User: The target is the VapC9 PIN-like domain-containing protein from a Candidatus Bathyarchaeota archaeon.

Target sequence: MIVLLDSSALLAPFEMGIDFVRGIFELTGGNVKLLLPFETIVELRRLSASRHKVAGMARLALETVKDIRVLPPTGMDCDDSLVFLAKTYKAAVATADSVLRRRLRALGIPVFYPAGEGRIMEAGFGEVMRII

Starting minibinder: MTAEEIIRRLQEGIKRMWDRVEELGLPEIKDAYRANPEKPPDPDTIEDPELRELLRQLIEDFEEYKRIMAAQ

Predicted starting complex, target first:
């Protein structure tokens, strides 16, 4: 299974205490390839250089993804890139952004997303509740 | 070269490449790239010299990006 990582999923360990990557590996039994859209890296680097309160978390997130394969640029914005690449690779998307999750689900794209109490949930193959 | 410099080159390069594809009316190049960005068309198969160089440069710049990020 291929999973594309959104910036919100990568910030979740620091903002929400939810280790998205570990949660996905547990739900899939480790049968997963993680990929990063180039646009996700661009967004994290922009946040890390900003005066926004999440800048420190974005710097930490960039360190956590050093070994994850980054895809070449698409020339689209972040959300459009995720939609396009998910269709191209027949991939799921990991996101903590509820607006993006609803868009992806409306397009039939599977998602991993945070639920209450540090859980990661899967939608798109039948609902399965998991505990991290 | 810094990570910020190579990222800007990649963003500009992809934009210029799409602009050139539109000028030439060759949407199949764009479609082929987007179908599998990790295995782009071979630049040597592109007739237009400017588009060929734009694609070659984009491929080289993404390899350089990967080298820069691995060193950090």
């Amino acid at each position: 299974m291929i999973v594309l990582l959104d910036s919100s999923a990568l910030l979740a360990p620091f903002e929400m205490g939810i280790d998205f990557v570990r949660g996905i590996f547990e739900l899939t039994g480790g049968n997963v390839k993680l990929l990063l859209p180039f646009e996700t890296i661009v967004e994290l680097r922009r946040l890390s250089a900003s005066r926004h309160k999440v800048a420190g978390m974005a710097r930490l997130a960039l360190e956590t993804v050093k070994d994850i394969r980054v895809l070449p640029p698409t020339g689209m914005d972040c959300d459009d890139s995720l939609v396009f690449l998910a269709k191209t690779y027949k991939a799921a998307v990991a996101t903590a952004d509820s607006v993006l999750r609803r868009r992806l689900r409306a397009l039939g794209i599977p998602v991993f997303y945070p639920a209450g109490e540090g859980r990661i949930m899967e939608a798109g193959f039948g609902e399965v509740m998991r505990i991290i | 070269m810094t990570a910020e410099e190579i990222i800007r080159r990649l963003q500009e390069g992809i934009k210029r490449m799409w602009d050139r594809v539109e000028e030439l009316g060759l949407p199949e190049i764009k479609d082929a790239y987007r179908a599998n960005p990790e295995k782009p068309p071979d630049p040597d198969t592109i007739e237009d010299p400017e588009l060929r160089e734009l694609l070659r440069q984009l491929i080289e710049d993404f390899e350089e990006y990967k080298r820069i990020m691995a060193a950090q």

Reply: All the structures and outcomes that follow are computed predictions rather than laboratory measurements.

User: What happens with valine in place of Ile7 and glutamate in place of Arg34 in the binder?

Reply: The calculation strongly disfavors this mutant and cannot place it reliably on the target. Ile7, in the binder's first helix, lies against the target's Phe38 and Arg45, while Arg34, in its second helix, rests on the target's Phe84. Valine has less reach and glutamate reverses the charge, so either could be responsible.

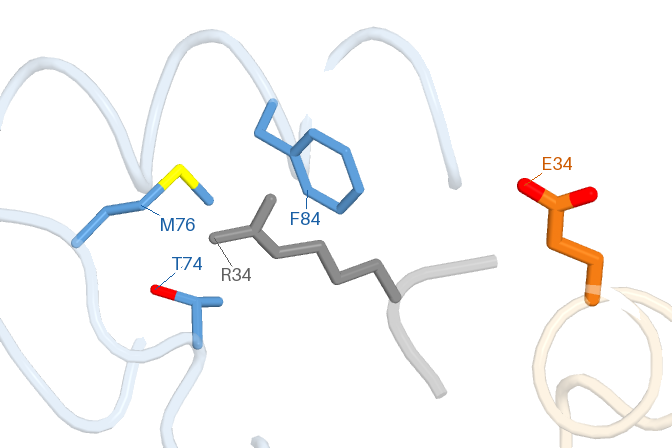
Glutamate in place of Arg34, overlaid on the earlier pose near the target's Thr74, Met76 and Phe84, with the old side chain gray, the new one orange and target residues blue. Throughout, dashed lines are the polar contacts of just the one model drawn; only those that persist from model to model count as bonds in the text.

User: And threonine in place of Ile14, with histidine in place of Phe62?

Reply: This is strongly disfavored too, with no dependable pose. The binder's Ile14 touches the target's Gly75, and Phe62, in the third helix, covers the target's loop from Val70 to Pro73. Both replacements bring polar groups to what seem to be hydrophobic contacts.

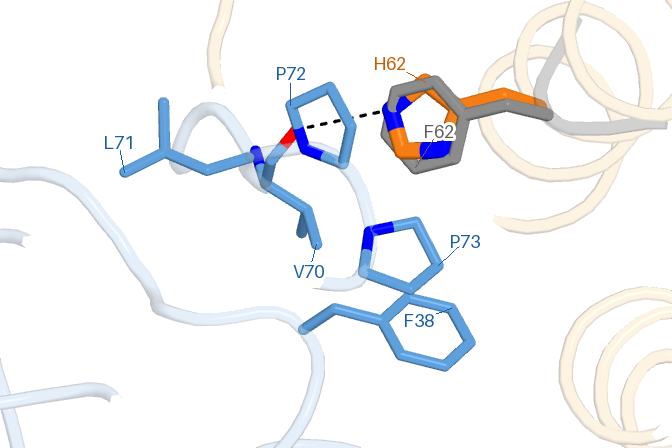
Histidine in place of Phe62, beside the target's Phe38 and Val70 to Pro73.

User: What about lysine in place of Ile7 and methionine in place of Arg34?

Reply: The calculation is firmly against it, and the docking is uncertain. Lysine would put a positive charge near the target's Arg45, while methionine keeps much of arginine's length but loses its charge and hydrogen-bond donors.

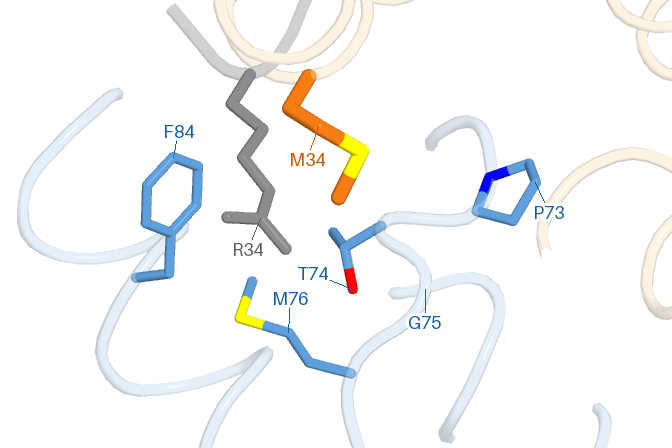
Methionine in place of Arg34, overlaid on the earlier pose near the target's Met76 and Phe84.

User: Suppose the binder has alanine in place of Leu10, lysine in place of Glu38 and leucine in place of Phe62.

Reply: That is heavily disfavored, and no trustworthy complex emerges. Alanine and leucine shrink side chains that cover the target's Pro73 and nearby hydrophobic residues. The binder's Glu38, in a loop, forms a salt bridge with the target's Arg69 and a hydrogen bond with its Tyr89, and lysine would probably repel that arginine.

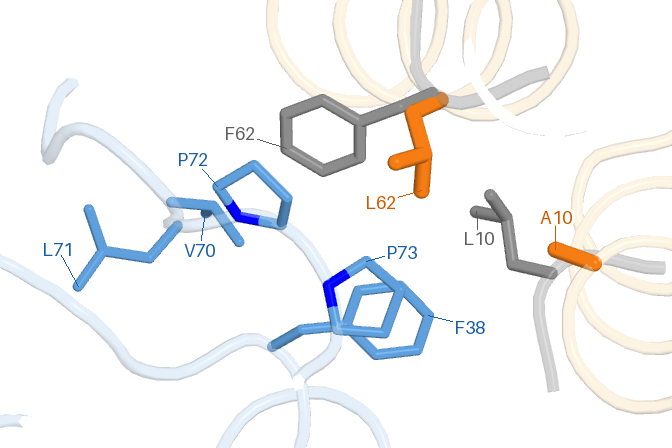
Leucine in place of Phe62 and alanine in place of Leu10, overlaid on the earlier pose near the target's Phe38 and Val70 to Pro73.

User: How does aspartate in place of Glu4 fare, with leucine in place of Pro37?

Reply: The calculation favors it, and it replaces the starting design as the running best. The binder's Asp4 keeps the salt bridge to the target's Arg45. Leu37, in the binder's loop, still meets the target's Pro72 but no longer packs against its Tyr89. Some neighboring contacts go, while the binder's Arg34 gains the target's Met76 and a hydrogen bond to its Thr74 backbone. That resettling may explain the gain.

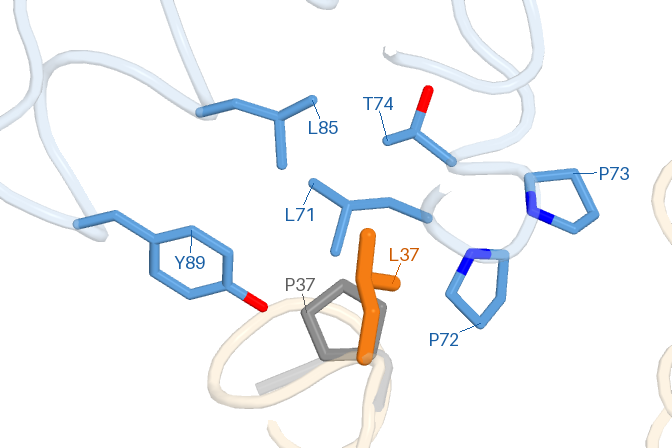
Leucine in place of Pro37, near the target's Pro72, Leu85 and Tyr89.

User: From there, what about glutamine in place of Arg34 and arginine in place of Tyr65?

Reply: The mutant is strongly disfavored and has no reliable pose. Glutamine may be too short to reproduce the binder arginine's contacts. Tyr65, in the binder's third helix, lies on the target's Val70, a nonpolar surface unlikely to welcome a charge.

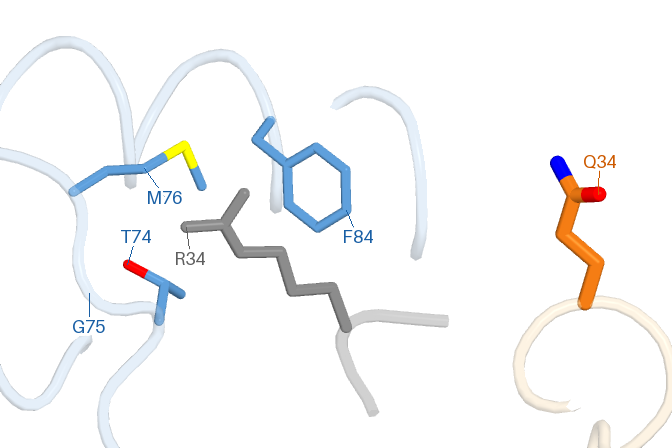
Glutamine in place of Arg34, overlaid on the earlier pose near the target's Thr74, Met76 and Phe84.

User: And tryptophan in place of Tyr33, with phenylalanine in place of Ala35?

Reply: The calculation disfavors this pair. The binder's Tyr33 hydrogen-bonds to the backbone of the target's Pro73, and tryptophan, lacking the hydroxyl, makes no lasting contact. Ala35 only grazes the target's Thr88, and the larger ring finds no steady partner. The added bulk apparently buys nothing.

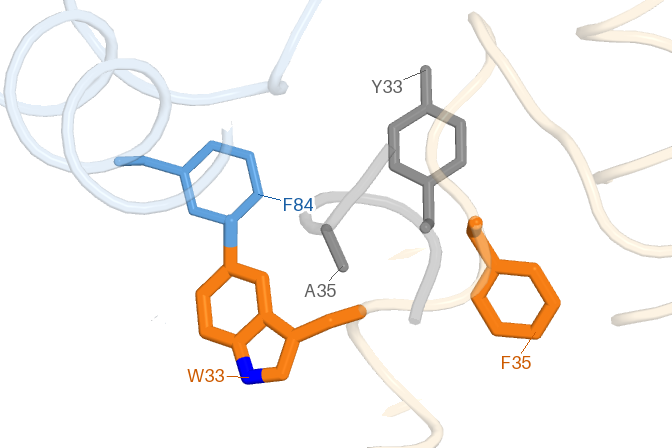
Tryptophan in place of Tyr33 and phenylalanine in place of Ala35, near the target's Phe84, with the old binder overlaid on the new pose.

User: What of leucine in place of Ala3, phenylalanine in place of Tyr65 and glutamate in place of Lys66 in the binder?

Reply: This mutant is favored and becomes the running best. Leu3 lies along the target's Arg45, which alanine hardly reaches. Phe65 contacts the target's Phe38 and Ile41 as well as Val70, perhaps settling better without a hydroxyl. Glu66 brushes the target's Arg69, where lysine has no steady contact. The binder's Met69 also picks up the target's Ile41. No single mutation can be credited.

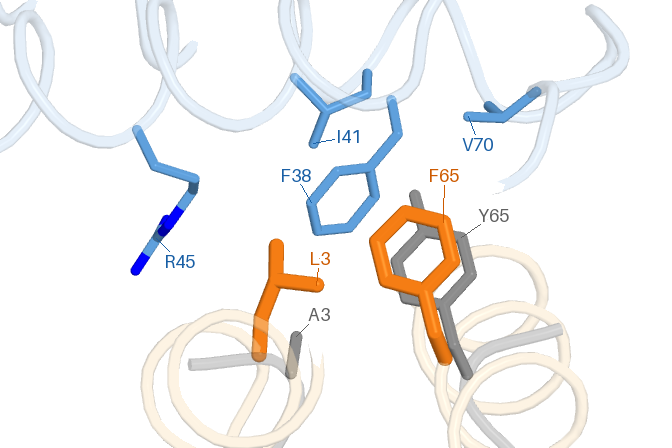
Phenylalanine in place of Tyr65 and leucine in place of Ala3, with the target's Phe38, Ile41, Arg45 and Val70.

User: How about lysine in place of Ile7 and serine in place of Glu38?

Reply: It is strongly disfavored, with no convincing placement. The binder's Ile7 now nestles among the target's Phe38, Val42 and Arg45, probably a poor home for a positive charge. Serine cannot form the salt bridge to the target's Arg69.

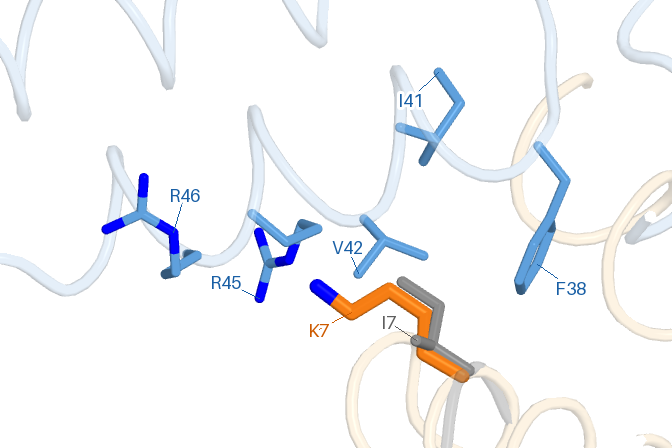
Lysine in place of Ile7, overlaid on the earlier pose near the target's Phe38, Val42 and Arg45.

User: And glutamine in place of Trp18, with methionine in place of Phe65?

Reply: The calculation disfavors it. Trp18, in the binder's first helix, hydrogen-bonds to the target's Thr74 backbone, whereas glutamine holds no contact. Met65 keeps the target's Phe38 and Val70 but misses Ile41, suggesting that a flexible chain fills this patch less well than a ring. The binder's Tyr33 also loses its hydrogen bond.

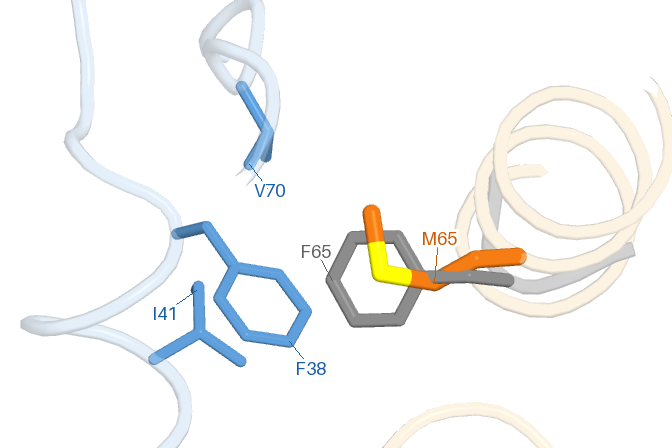
Methionine in place of Phe65, beside the target's Phe38, Ile41 and Val70.

User: What does threonine in place of Ile7 do, with phenylalanine in place of Leu10?

Reply: It is disfavored by a wide margin. The binder's Thr7 retains the target's Phe38 and Val42 but loses Arg45. Phe10 adds the target's Pro73 to its contact with Phe38, yet the binder's Phe62 loses that proline, and its Ile14 and Trp18 let go of the same target loop. The larger ring may be crowding its neighbors.

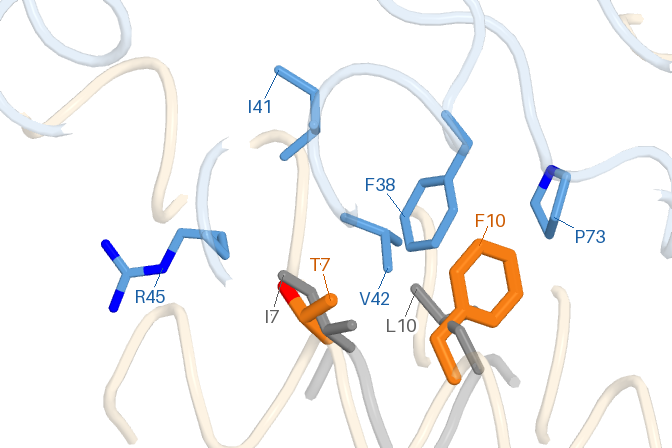
Threonine in place of Ile7 and phenylalanine in place of Leu10, near the target's Phe38, Val42, Arg45 and Pro73.

User: Consider tryptophan in place of both Asp4 and Tyr33, and glycine in place of Leu37.

Reply: The calculation strongly disfavors this and settles on no credible pose. The tryptophans remove the acid that pairs with the target's Arg45 and the hydroxyl suited to its Pro73 backbone. Glycine leaves no side chain for the target's Pro72 and may loosen the binder's loop.

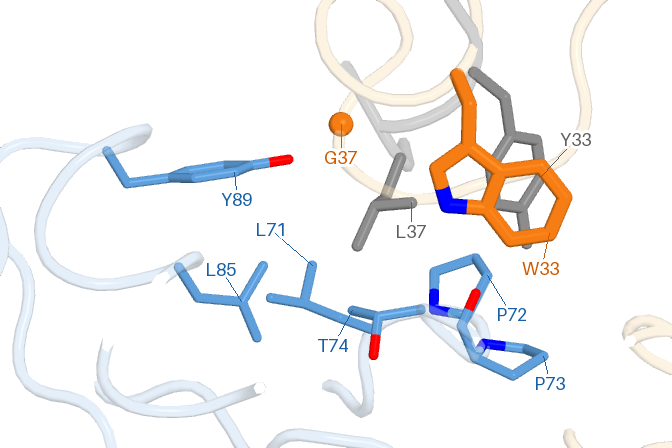
Glycine in place of Leu37 and tryptophan in place of Tyr33, overlaid on the earlier pose near the target's Pro72, Pro73 and Tyr89.

User: What about arginine in place of Leu3 and methionine in place of Phe65?

Reply: This is heavily disfavored, and its position on the target is unresolved. Methionine at binder position 65 still allows a pose when paired with Gln18, so suspicion falls partly on Arg3, which would face the like charge of the target's Arg45.

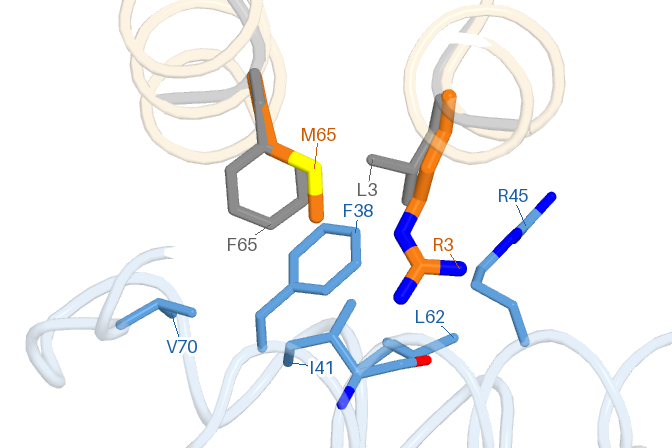
Methionine in place of Phe65 and arginine in place of Leu3, overlaid on the earlier pose near the target's Phe38, Ile41, Arg45 and Val70.

User: And going back to alanine in place of Leu3 and proline in place of Leu37?

Reply: The reversal is disfavored by the calculation. The binder's Pro37 regains packing against the target's Tyr89 but loses leucine's backbone hydrogen bond to it, and Ala3 scarcely reaches the target's Arg45. At least one of the leucines evidently helps.

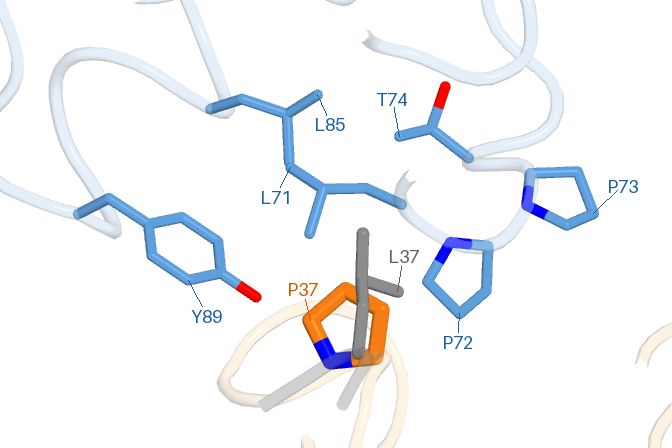
Proline in place of Leu37, near the target's Pro72, Leu85 and Tyr89.

User: How does tryptophan in place of Glu38 fare, with serine in place of Phe65?

Reply: The calculation strongly disfavors it. The binder's Trp38 merely skims the target's Arg69, Leu71 and Tyr89, with no salt bridge. Ser65 only brushes the target's Phe38 and leaves Ile41 and Val70. A charge pair and a hydrophobic anchor disappear together.

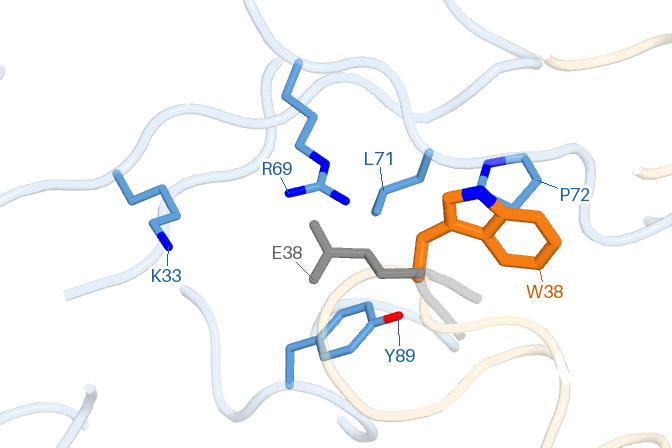
Tryptophan in place of Glu38, near the target's Arg69, Leu71 and Tyr89.

User: What about histidine in place of Ile14 and valine in place of Asn36?

Reply: This one is strongly disfavored. The binder's His14 leaves the target's Gly75 for Pro73 and hydrogen-bonds to that proline's backbone, but the binder's Tyr33 and Trp18 lose their own hydrogen bonds. Histidine may be competing with tyrosine. Val36, in the binder's loop, loses only a faint touch on the target's Tyr89.

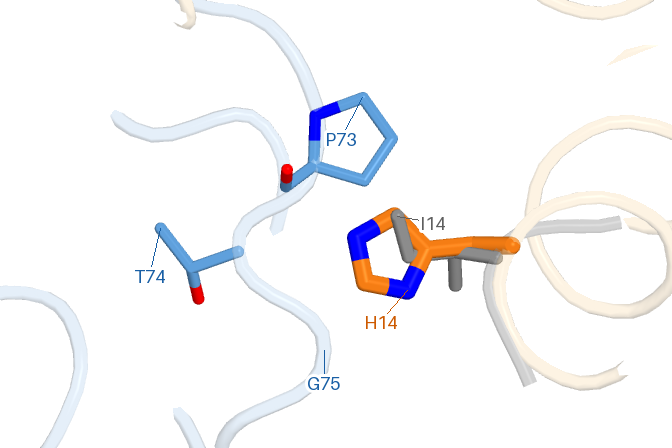
Histidine in place of Ile14, beside the target's Pro73, Thr74 and Gly75.

User: And phenylalanine in place of Trp18, with aspartate in place of Asn36?

Reply: The calculation favors it, making it the running best. The binder's Phe18 gives up the hydrogen bond and only grazes the target's Thr74 and Gly75, so that bond appears dispensable. Asp36, like asparagine, hardly meets the target's Tyr89. The binder's Ile14 gains the target's Pro73, but the contacts do not clearly explain the improvement.

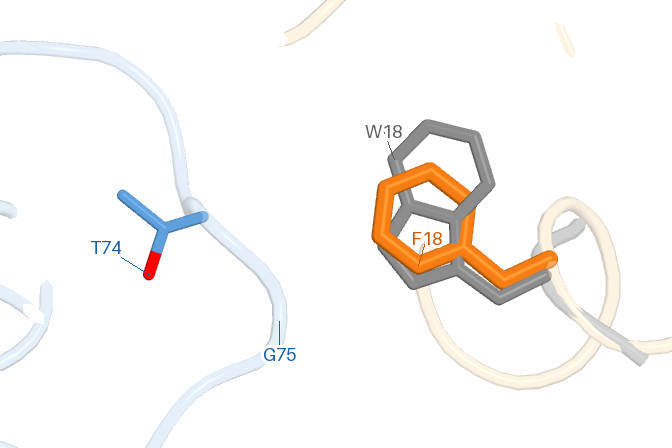
Phenylalanine in place of Trp18, beside the target's Thr74 and Gly75.

User: Which design comes out best overall?

Reply: That last mutant does, carrying Leu3, Asp4, Phe18, Asp36, Leu37, Phe65 and Glu66. The calculation strongly favors it over the start and predicts its interface with confidence.

Final sequence: MTLDEIIRRLQEGIKRMFDRVEELGLPEIKDAYRADLEKPPDPDTIEDPELRELLRQLIEDFEEFERIMAAQ

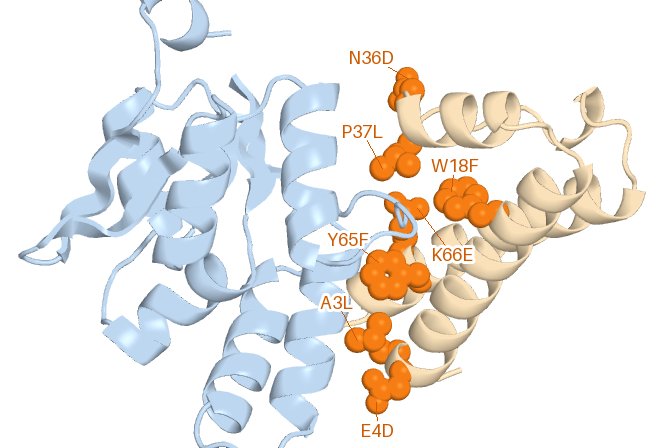
The final complex, with the target pale blue, the binder pale orange and the side chains that differ from the start as orange spheres.

User: What does this target want from a binder?

Reply: The predictions favor hydrophobic cover for the target's Phe38, Ile41, Val42 and loop from Val70 to Gly75. The binder supplies this with aliphatic Ile7, Leu10, Ile14 and Leu37 and aromatic Phe62 and Phe65.

They also favor acids facing the target's arginines. The binder's Asp4 pairs with the target's Arg45, with Leu3 lying alongside, and its Glu38 and Glu66 both pair with the target's Arg69 in the final model. The binder's Tyr33 and Arg34 hydrogen-bond to the target's backbone at Pro73 and Thr74, respectively, and Arg34 also lies across the target's Met76 and Phe84.

Because the mutations come in groups, each position's role is an inference. Still, the predictions argue against positive charges near the target's arginines, smaller or polar residues at the hydrophobic anchors, replacing the binder's Arg34 or Glu38, and bulkier side chains at binder positions 10 and 33.